# Designing a minibinder for a four-helix bundle copper-binding protein

An arginine projects from one helix of the target, a four-helix bundle copper-binding protein, with glutamates on either side of it. Around it lies the surface that a 93-residue helical minibinder is modelled to cover.

Target sequence: MENHEELIKKLLDCALACEHCATMCLQEEDVKMMAGCISLDRDCADICFQATRLLKRDSTLGLQYLLICEEACRLCAEECSKHKHEHCQACAAACIACAEACHLYHKPIRQE

Starting binder: NKEIERLIKEIEEVLKRIAEKLEILKKYGDPADYELILAKYERVLKFFEDVLEILKENGVPNEKEAKFIIRNLEVALMNARYVEDLVEDALSQ

Predicted structure:
């Protein structure tokens, strides 16, 4: 339950950071160099927003969808971390935190 | 920078374990799992190697450069650990 609420906060933070980052990348003079970042930002934002909706509905698809969400966040974090723009670095940080939260949510609990 | 050295060593150890486990998966595992996980391993490895190249070319980083490098290495470490979990899951099947 607390992991569920914390995960939603990270998903929303990530989605908003990605949406902002894609928008800021379009304003950069090196926008052509930002194409990979923009593409992954838009995918990651869409997927993270949808994940929050599924979790709030207690959808039976929510847990499976987090596997896709985790992958999108990890790809976005890698791409955005390559770029020194502050919005890229902020997005990468939000994405890796979100990916880690998604991972822990699905990881089997071991009895030890 | 001691934090940078620590992160590099830890990433190298994780990547080595992944490579060893991928050789096992190649021989005994599902080929589709092998190809998928290999691609993820190679992406993380390339990302890590690119960060190491920055260090090699730039020498001793200033404080801002060190922060940038540490953040990239942290992403590499966390994604490497993810790939290790994937290969371990595939081998447990």
């Amino acid at each position: 339950m607390e992991n569920h609420e914390e995960l939603i906060k990270k998903l929303l933070d990530c989605a908003l950071a990605c949406e902002h980052c894609a928008t800021m990348c379009l304003q950069e003079e090196d926008v052509k160099m930002m194409a990979g970042c923009i593409s992954l930002d838009r995918d990651c934002a869409d997927i993270c927003f949808q994940a929050t909706r599924l979790l709030k509905r207690d959808s039976t698809l929510g847990l499976q969808y987090l596997l896709i969400c985790e992958e999108a966040c990890r790809l976005c974090a890698e791409e955005c971390s390559k770029h020194k723009h502050e919005h890229c670095q902020a997005c990468a940080a939000a994405c890796i935190a979100c990916a880690e939260a998604c991972h822990l949510y699905h990881k089997p609990i071991r009895q030890e | 920078n001691k934090e940078i050295e620590r992160l590099i060593k830890e990433i190298e150890e994780v990547l080595k374990r992944i490579a060893e486990k991928l050789e096992i998966l190649k021989k005994y595992g599902d080929p589709a799992d092998y190809e998928l996980i290999l691609a993820k391993y190679e992406r993380v490895l390339k990302f890590f190697e690119d960060v190491l190249e920055i260090l090699k070319e730039n020498g001793v980083p200033n404080e801002k450069e060190a922060k940038f490098i540490i953040r990239n290495l942290e992403v590499a470490l966390m994604n490497a650990r993810y790939v290790e979990d994937l290969v371990e899951d595939a081998l447990s099947q």

That arginine is the target's Arg74. Every edit below is to the binder, and each design is made from, and compared with, the best one so far, called the baseline. All structures and changes in binding come from computation, with none measured in a lab.

1. Phe68→Asp replaces a ring on the binder's third helix that rests against the target's Lys82, Lys84 and Gln89. Following this edit, the binder is predicted to bind more weakly. The aspartate only grazes Gln89, and binder Asn72 loses a hydrogen bond to target Ser81. Covering this patch seems to matter more than offering its lysines an opposite charge.

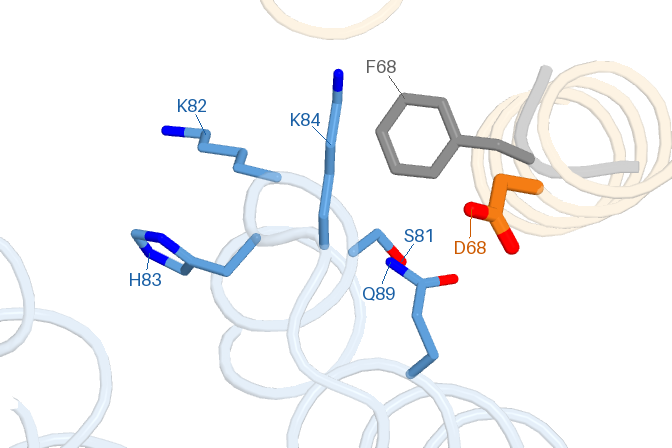
Phe68→Asp beside target Lys82, Lys84 and Gln89, with the old side chain gray, the new one orange and target residues blue. Only one of the repeated predictions is pictured each time, with dashes for its possible hydrogen bonds; a bond that most other predictions lack is treated as absent in the text.

2. Phe47→His changes a second-helix ring lying against target Glu78 and Lys82. The model reports improved binding, and this becomes the baseline. Histidine keeps only the Glu78 contact. Among shifts elsewhere, binder Glu65 gains a salt bridge to target Lys84, while binder Arg43 loses one to target Glu71. A smaller, more polar ring may suit these charged surroundings.

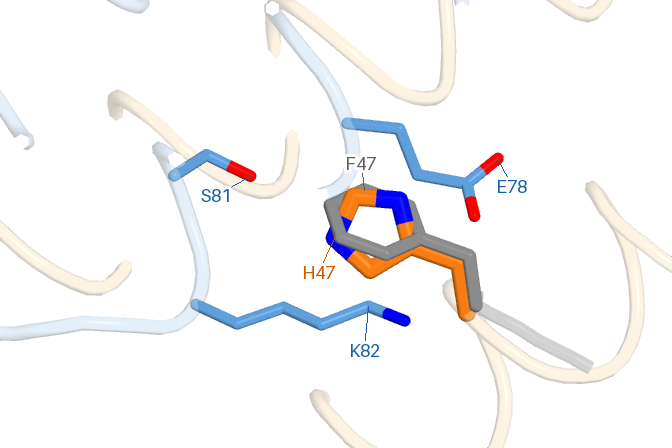
Phe47→His with target Glu78, Ser81 and Lys82.

3. Glu65→Thr/Asn72→His alters the salt bridge to target Lys84 and an asparagine that hydrogen-bonds to both the backbone and side chain of target Ser81. The pair is predicted to weaken binding sharply. Thr65 has no lasting contact, and His72 leans on Ser81 and Lys82 without those bonds. Either loss could be responsible.

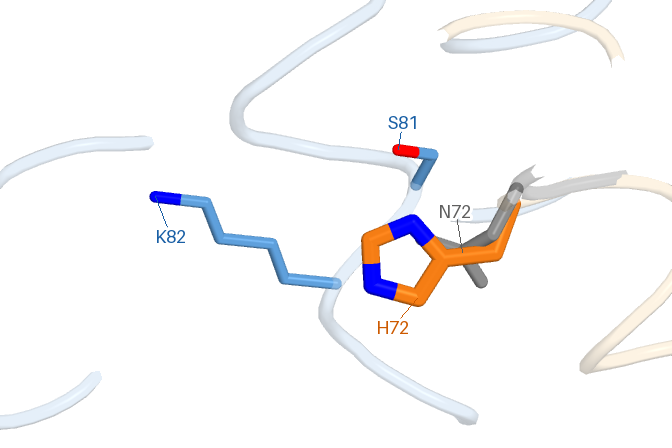
Asn72→His with target Ser81 and Lys82.

4. Arg43→Val/Glu65→Met/Tyr82→Ala/Asp89→Gln replaces salt-bridge partners of target Glu78, Lys84 and Arg110, plus a tyrosine covering target Glu70, Glu71, Arg74 and His103. With these edits in place, the binder is expected to fall far below the baseline. The model cannot place it reliably, so new contacts are unknown. Removing so much charge pairing and packing together is the likely cause.

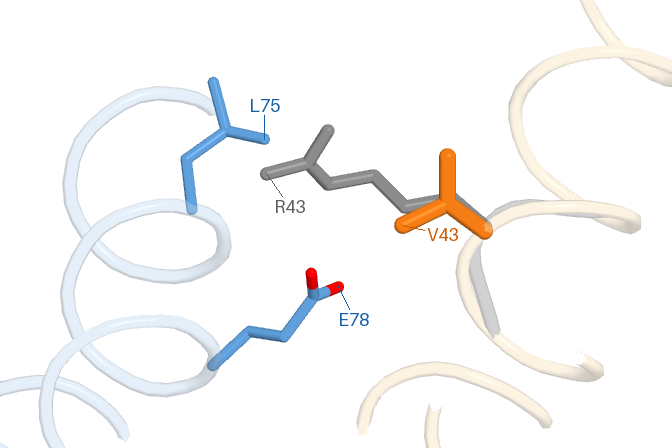
Arg43→Val, overlaid on the baseline's pose, with target Leu75 and Glu78.

5. Asn79→Ala trims a third-helix residue that lies against target Arg74 and hydrogen-bonds to it. Following this single edit, predicted binding is far weaker. No dependable bound arrangement emerges, suggesting that the asparagine's amide helps anchor the binder on the arginine.

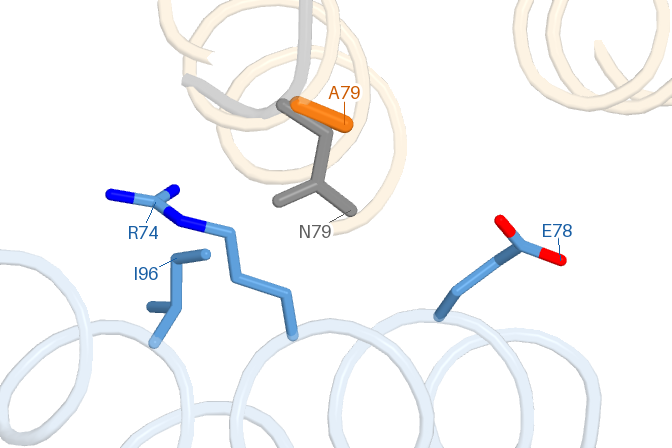
Asn79→Ala, overlaid on the baseline's pose, with target Arg74, Glu78 and Ile96.

6. Lys40→Leu/Asn79→Arg changes the same asparagine and a lysine paired with target Glu71. The model's verdict is severely impaired binding. Leu40 makes no stable contact, and Arg79 pairs with target Glu78 instead of touching Arg74, while binder Arg43 and His47 lose their packing against Glu78. The new salt bridge apparently cannot repay these losses.

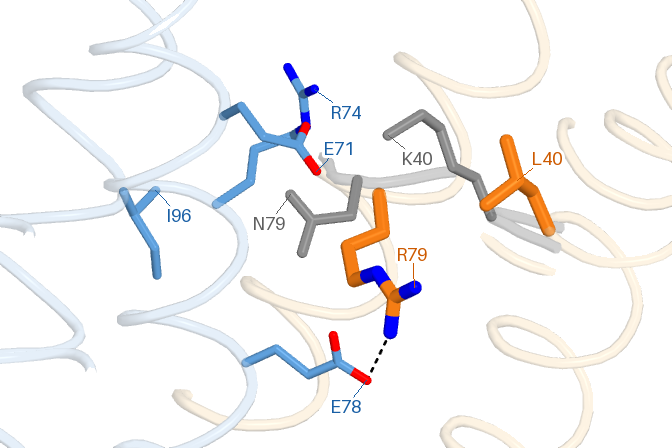
Lys40→Leu/Asn79→Arg with target Glu71, Arg74 and Glu78.

7. Phe68→Tyr/Asp85→Glu modifies the ring on target Lys82 and Lys84 and an acid hydrogen-bonded to target His103. The pair has essentially no effect on computed binding, so the baseline stays. Tyr68 adds a hydrogen bond to the Lys82 backbone, and Glu85 keeps the His103 bond and pairs with target Lys107. Both preserve the original chemical character, which may be why they are tolerated.

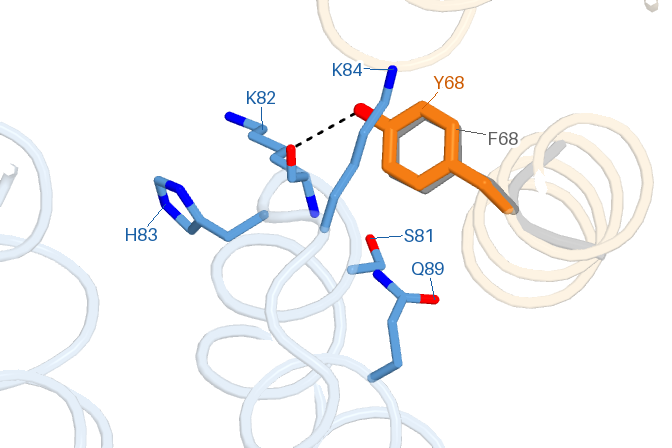
Phe68→Tyr with target Lys82, Lys84 and Gln89.

8. Leu15→Glu/Leu38→Ser/Arg43→Phe/His47→Phe changes two leucines with no regular target contact, the arginine on target Leu75 and Glu78, and the histidine on Glu78. With all four in place, the binder is predicted to underperform the baseline by a wide margin. Of the new residues only Phe47 holds onto the target, and binder Lys40 loses its salt bridge. Losing charge pairs and undoing design 2 probably both hurt, and replacing leucines could also unsettle the binder's fold.

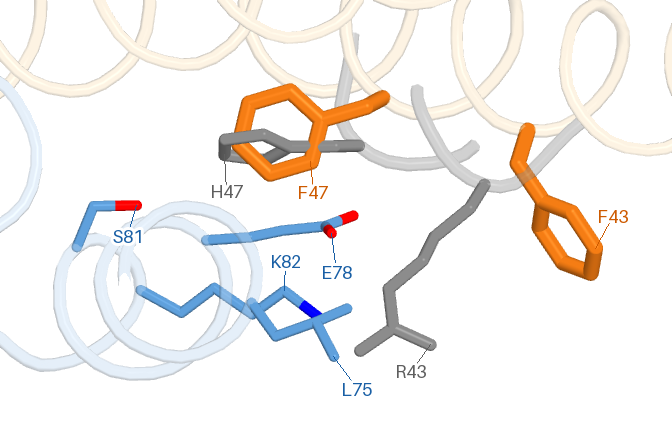
Arg43→Phe/His47→Phe with target Leu75, Glu78 and Lys82.

9. Lys64→Glu/Arg71→Met replaces a lysine with no settled partner on the target and an arginine resting on target Ala93. Following these edits, the binder is predicted to bind more strongly, and both carry forward. Met71 still touches Ala93 and Glu64 stays free, while binder His47 picks up target Lys82 and binder Glu65 loses its salt bridge. These contacts do not clearly explain the gain, though shedding positive charge near the target's lysines may help.

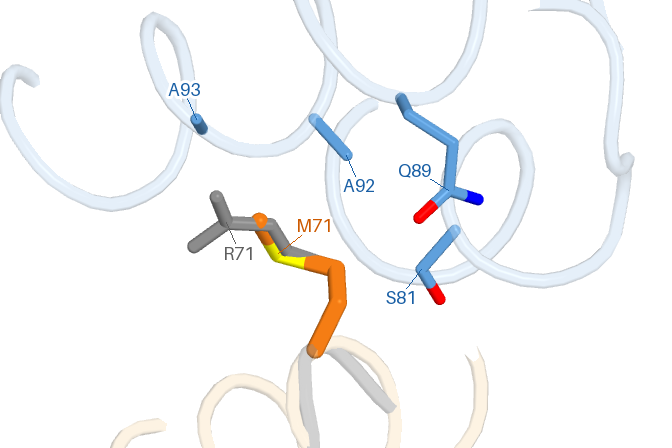
Arg71→Met with target Gln89, Ala92 and Ala93.

10. Arg43→Lys/Asn72→Tyr/Tyr82→Ile/Asp85→Leu changes residues making polar contacts with target Glu78, Ser81, Glu71 and His103, respectively. The model returns greatly impaired binding. It finds no trustworthy placement, plausibly because several hydrogen-bonding groups change at once, but no single edit can be blamed.

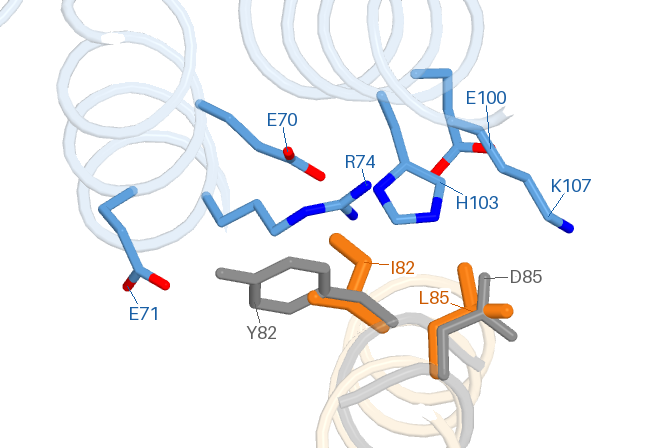
Tyr82→Ile/Asp85→Leu, overlaid on the baseline's pose, with target Glu71, Arg74, His103 and Lys107.

11. Lys40→Arg/Phe68→Val/Met71→Glu/Asp85→Gly alters contacts with the target's Glu71, the Lys84 region, Ala93, and His103 and Lys107. The combination is predicted to weaken binding greatly. The bound geometry is too uncertain to interpret, although valine offers less surface than a ring and glycine tends to destabilize helices.

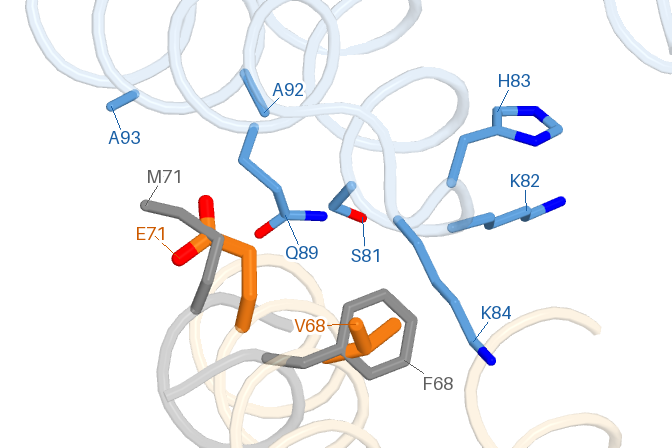
Phe68→Val/Met71→Glu with target Lys82, Lys84, Gln89 and Ala93.

12. Phe68→Asn/Met71→Gln/Met78→Ile/Tyr82→Arg replaces the rings over target Lys84 and Arg74, one methionine on target Ala93 and another on target Ile96 and Glu100. With these in place, the modelled binder trails the baseline badly. Gln71 gains hydrogen bonds to target Gln89 and Ile78 keeps the packing, but Asn68 touches only Gln89. Arg82 pairs with Glu100 while sitting close to Arg74, so repulsion may add to the cost of lost aromatic surface.

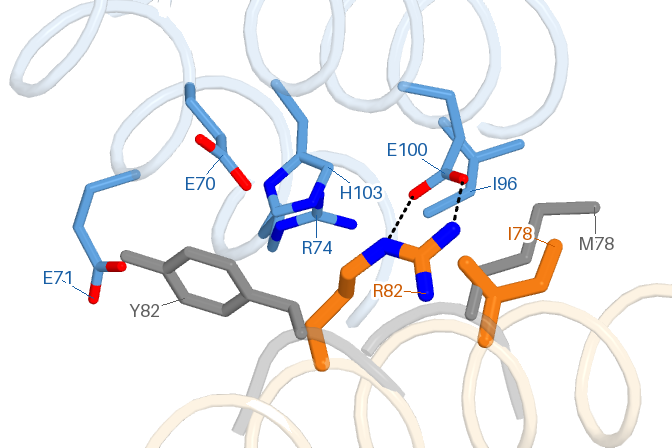
Met78→Ile/Tyr82→Arg with target Arg74, Ile96 and Glu100.

13. Arg43→Ala/Phe68→Trp/Met71→Ala/Tyr82→Arg changes those two rings again, along with the partners of target Glu78 and Ala93. Following these edits, binding is expected to be much weaker. Trp68 stays against target Lys84 and Gln89, but the alanines make little or no contact. Arg82 pairs with target Glu71, which binder Lys40 releases, and again approaches Arg74. Like charges and lost second-helix contacts are both plausible causes.

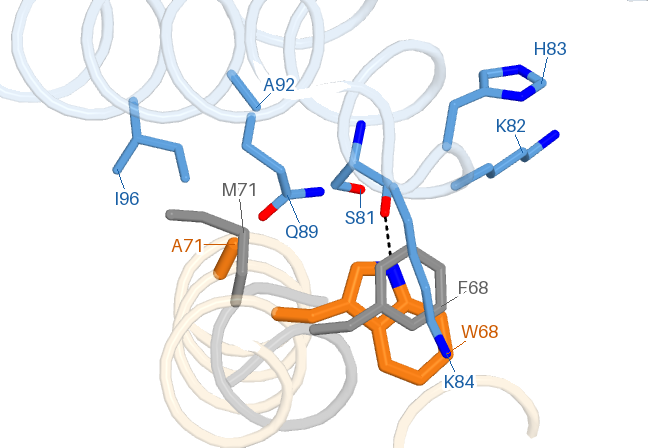
Phe68→Trp/Met71→Ala with target Ser81, Lys84, Gln89 and Ile96.

14. Glu42→Ala/Asn58→Glu/Met78→Ser/Tyr82→Trp changes two residues without persistent target contacts, the methionine on target Ile96 and Glu100, and the tyrosine over target Arg74. The model indicates improved binding, and all four edits enter the baseline. Ser78 adds hydrogen bonds to Arg74 and Glu100, and Trp82 lies against target Glu71 and Arg74. Binder Glu58 and Glu65 both pair with target Lys84, while Ala42 stays clear. The new polar contacts may explain the gain, but this design alone cannot divide the credit.

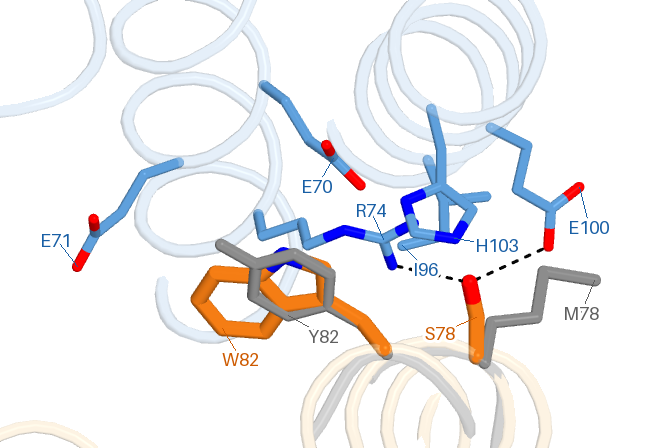
Met78→Ser/Tyr82→Trp with target Glu71, Arg74, Ile96 and Glu100.

15. Asn79→Ile swaps the amide bonded to target Arg74 for a branched hydrocarbon. The edit weakens predicted binding. Isoleucine touches target Arg74 and Glu78, but its side chain cannot hydrogen-bond. Together with the alanine and arginine designs, this suggests that the position needs an acceptor for Arg74.

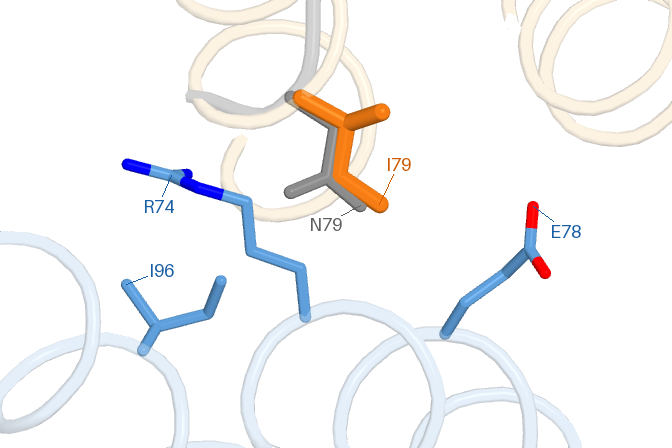
Asn79→Ile with target Arg74, Glu78 and Ile96.

16. Ser78→Met reverts the serine that hydrogen-bonds to target Arg74 and Glu100. With methionine back, the binder is predicted to underperform the baseline. The backbone bond to Arg74 and the contact with target Ile96 survive, but the side-chain hydrogen bonds vanish. The serine's hydroxyl therefore probably contributes to the gain in design 14.

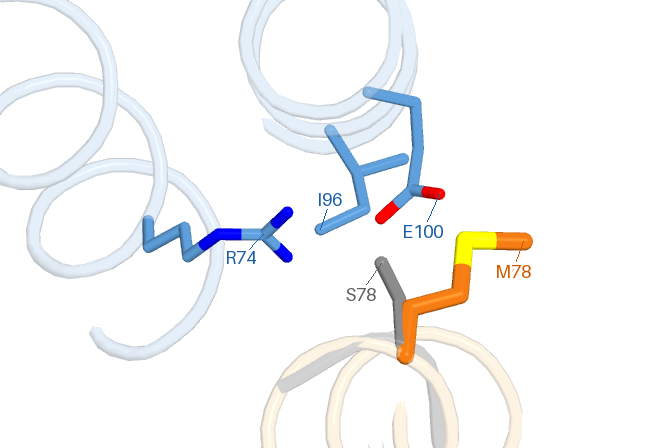
Ser78→Met with target Arg74, Ile96 and Glu100.

17. Trp82→Tyr reverts the ring lying on target Glu71 and Arg74. The edit leaves computed binding about the same, and the baseline keeps tryptophan. Tyrosine regains target Glu70 and His103 and a hydrogen bond to Glu71 with no evident benefit, so either ring seems adequate.

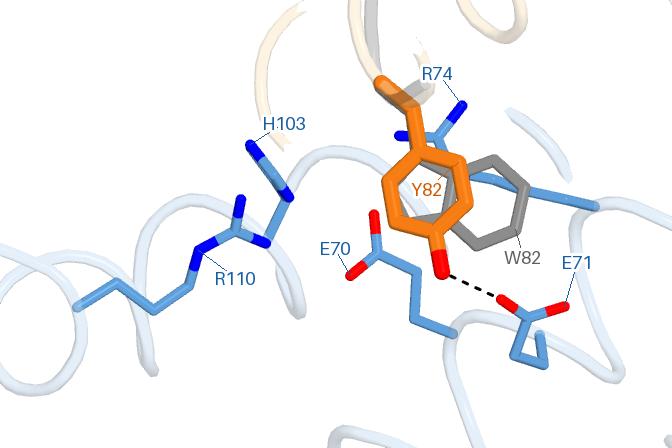
Trp82→Tyr with target Glu70, Glu71, Arg74 and His103.

The best overall is design 14, predicted to bind far better than the start. It carries Phe47→His, Lys64→Glu/Arg71→Met and Glu42→Ala/Asn58→Glu/Met78→Ser/Tyr82→Trp, and its interface is modelled with confidence.

Final binder: NKEIERLIKEIEEVLKRIAEKLEILKKYGDPADYELILAKYARVLKHFEDVLEILKEEGVPNEEEAKFIIMNLEVALSNARWVEDLVEDALSQ

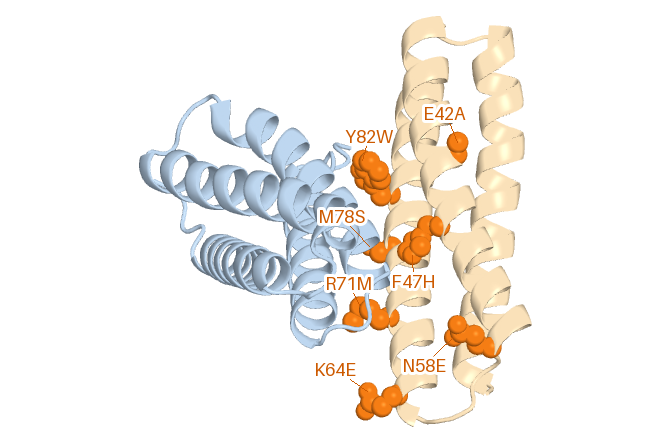
The final complex, with the target pale blue, the binder pale orange and side chains that differ from the start as orange spheres.

The predictions favor a binder that surrounds target Arg74 with small polar side chains and a ring: serine at 78, asparagine at 79, and tyrosine or tryptophan at 82. Single edits also support histidine over phenylalanine at binder position 47, and phenylalanine over aspartate at 68, where tyrosine appears acceptable too.

Evidence for the rest comes from combined edits and is less direct. It favors keeping binder Lys40 and Arg43 opposite target Glu71 and Glu78, binder Asn72 on target Ser81, and binder Met71 on target Ala93. Acids appear to suit binder positions 58 and 65, facing target Lys84, and position 85, facing target His103 and Lys107. The changes to avoid, by these predictions, are removing the hydrogen bonds to Arg74, placing a positive charge beside it, shrinking the rings at binder positions 68 and 82, and giving up several polar contacts at once.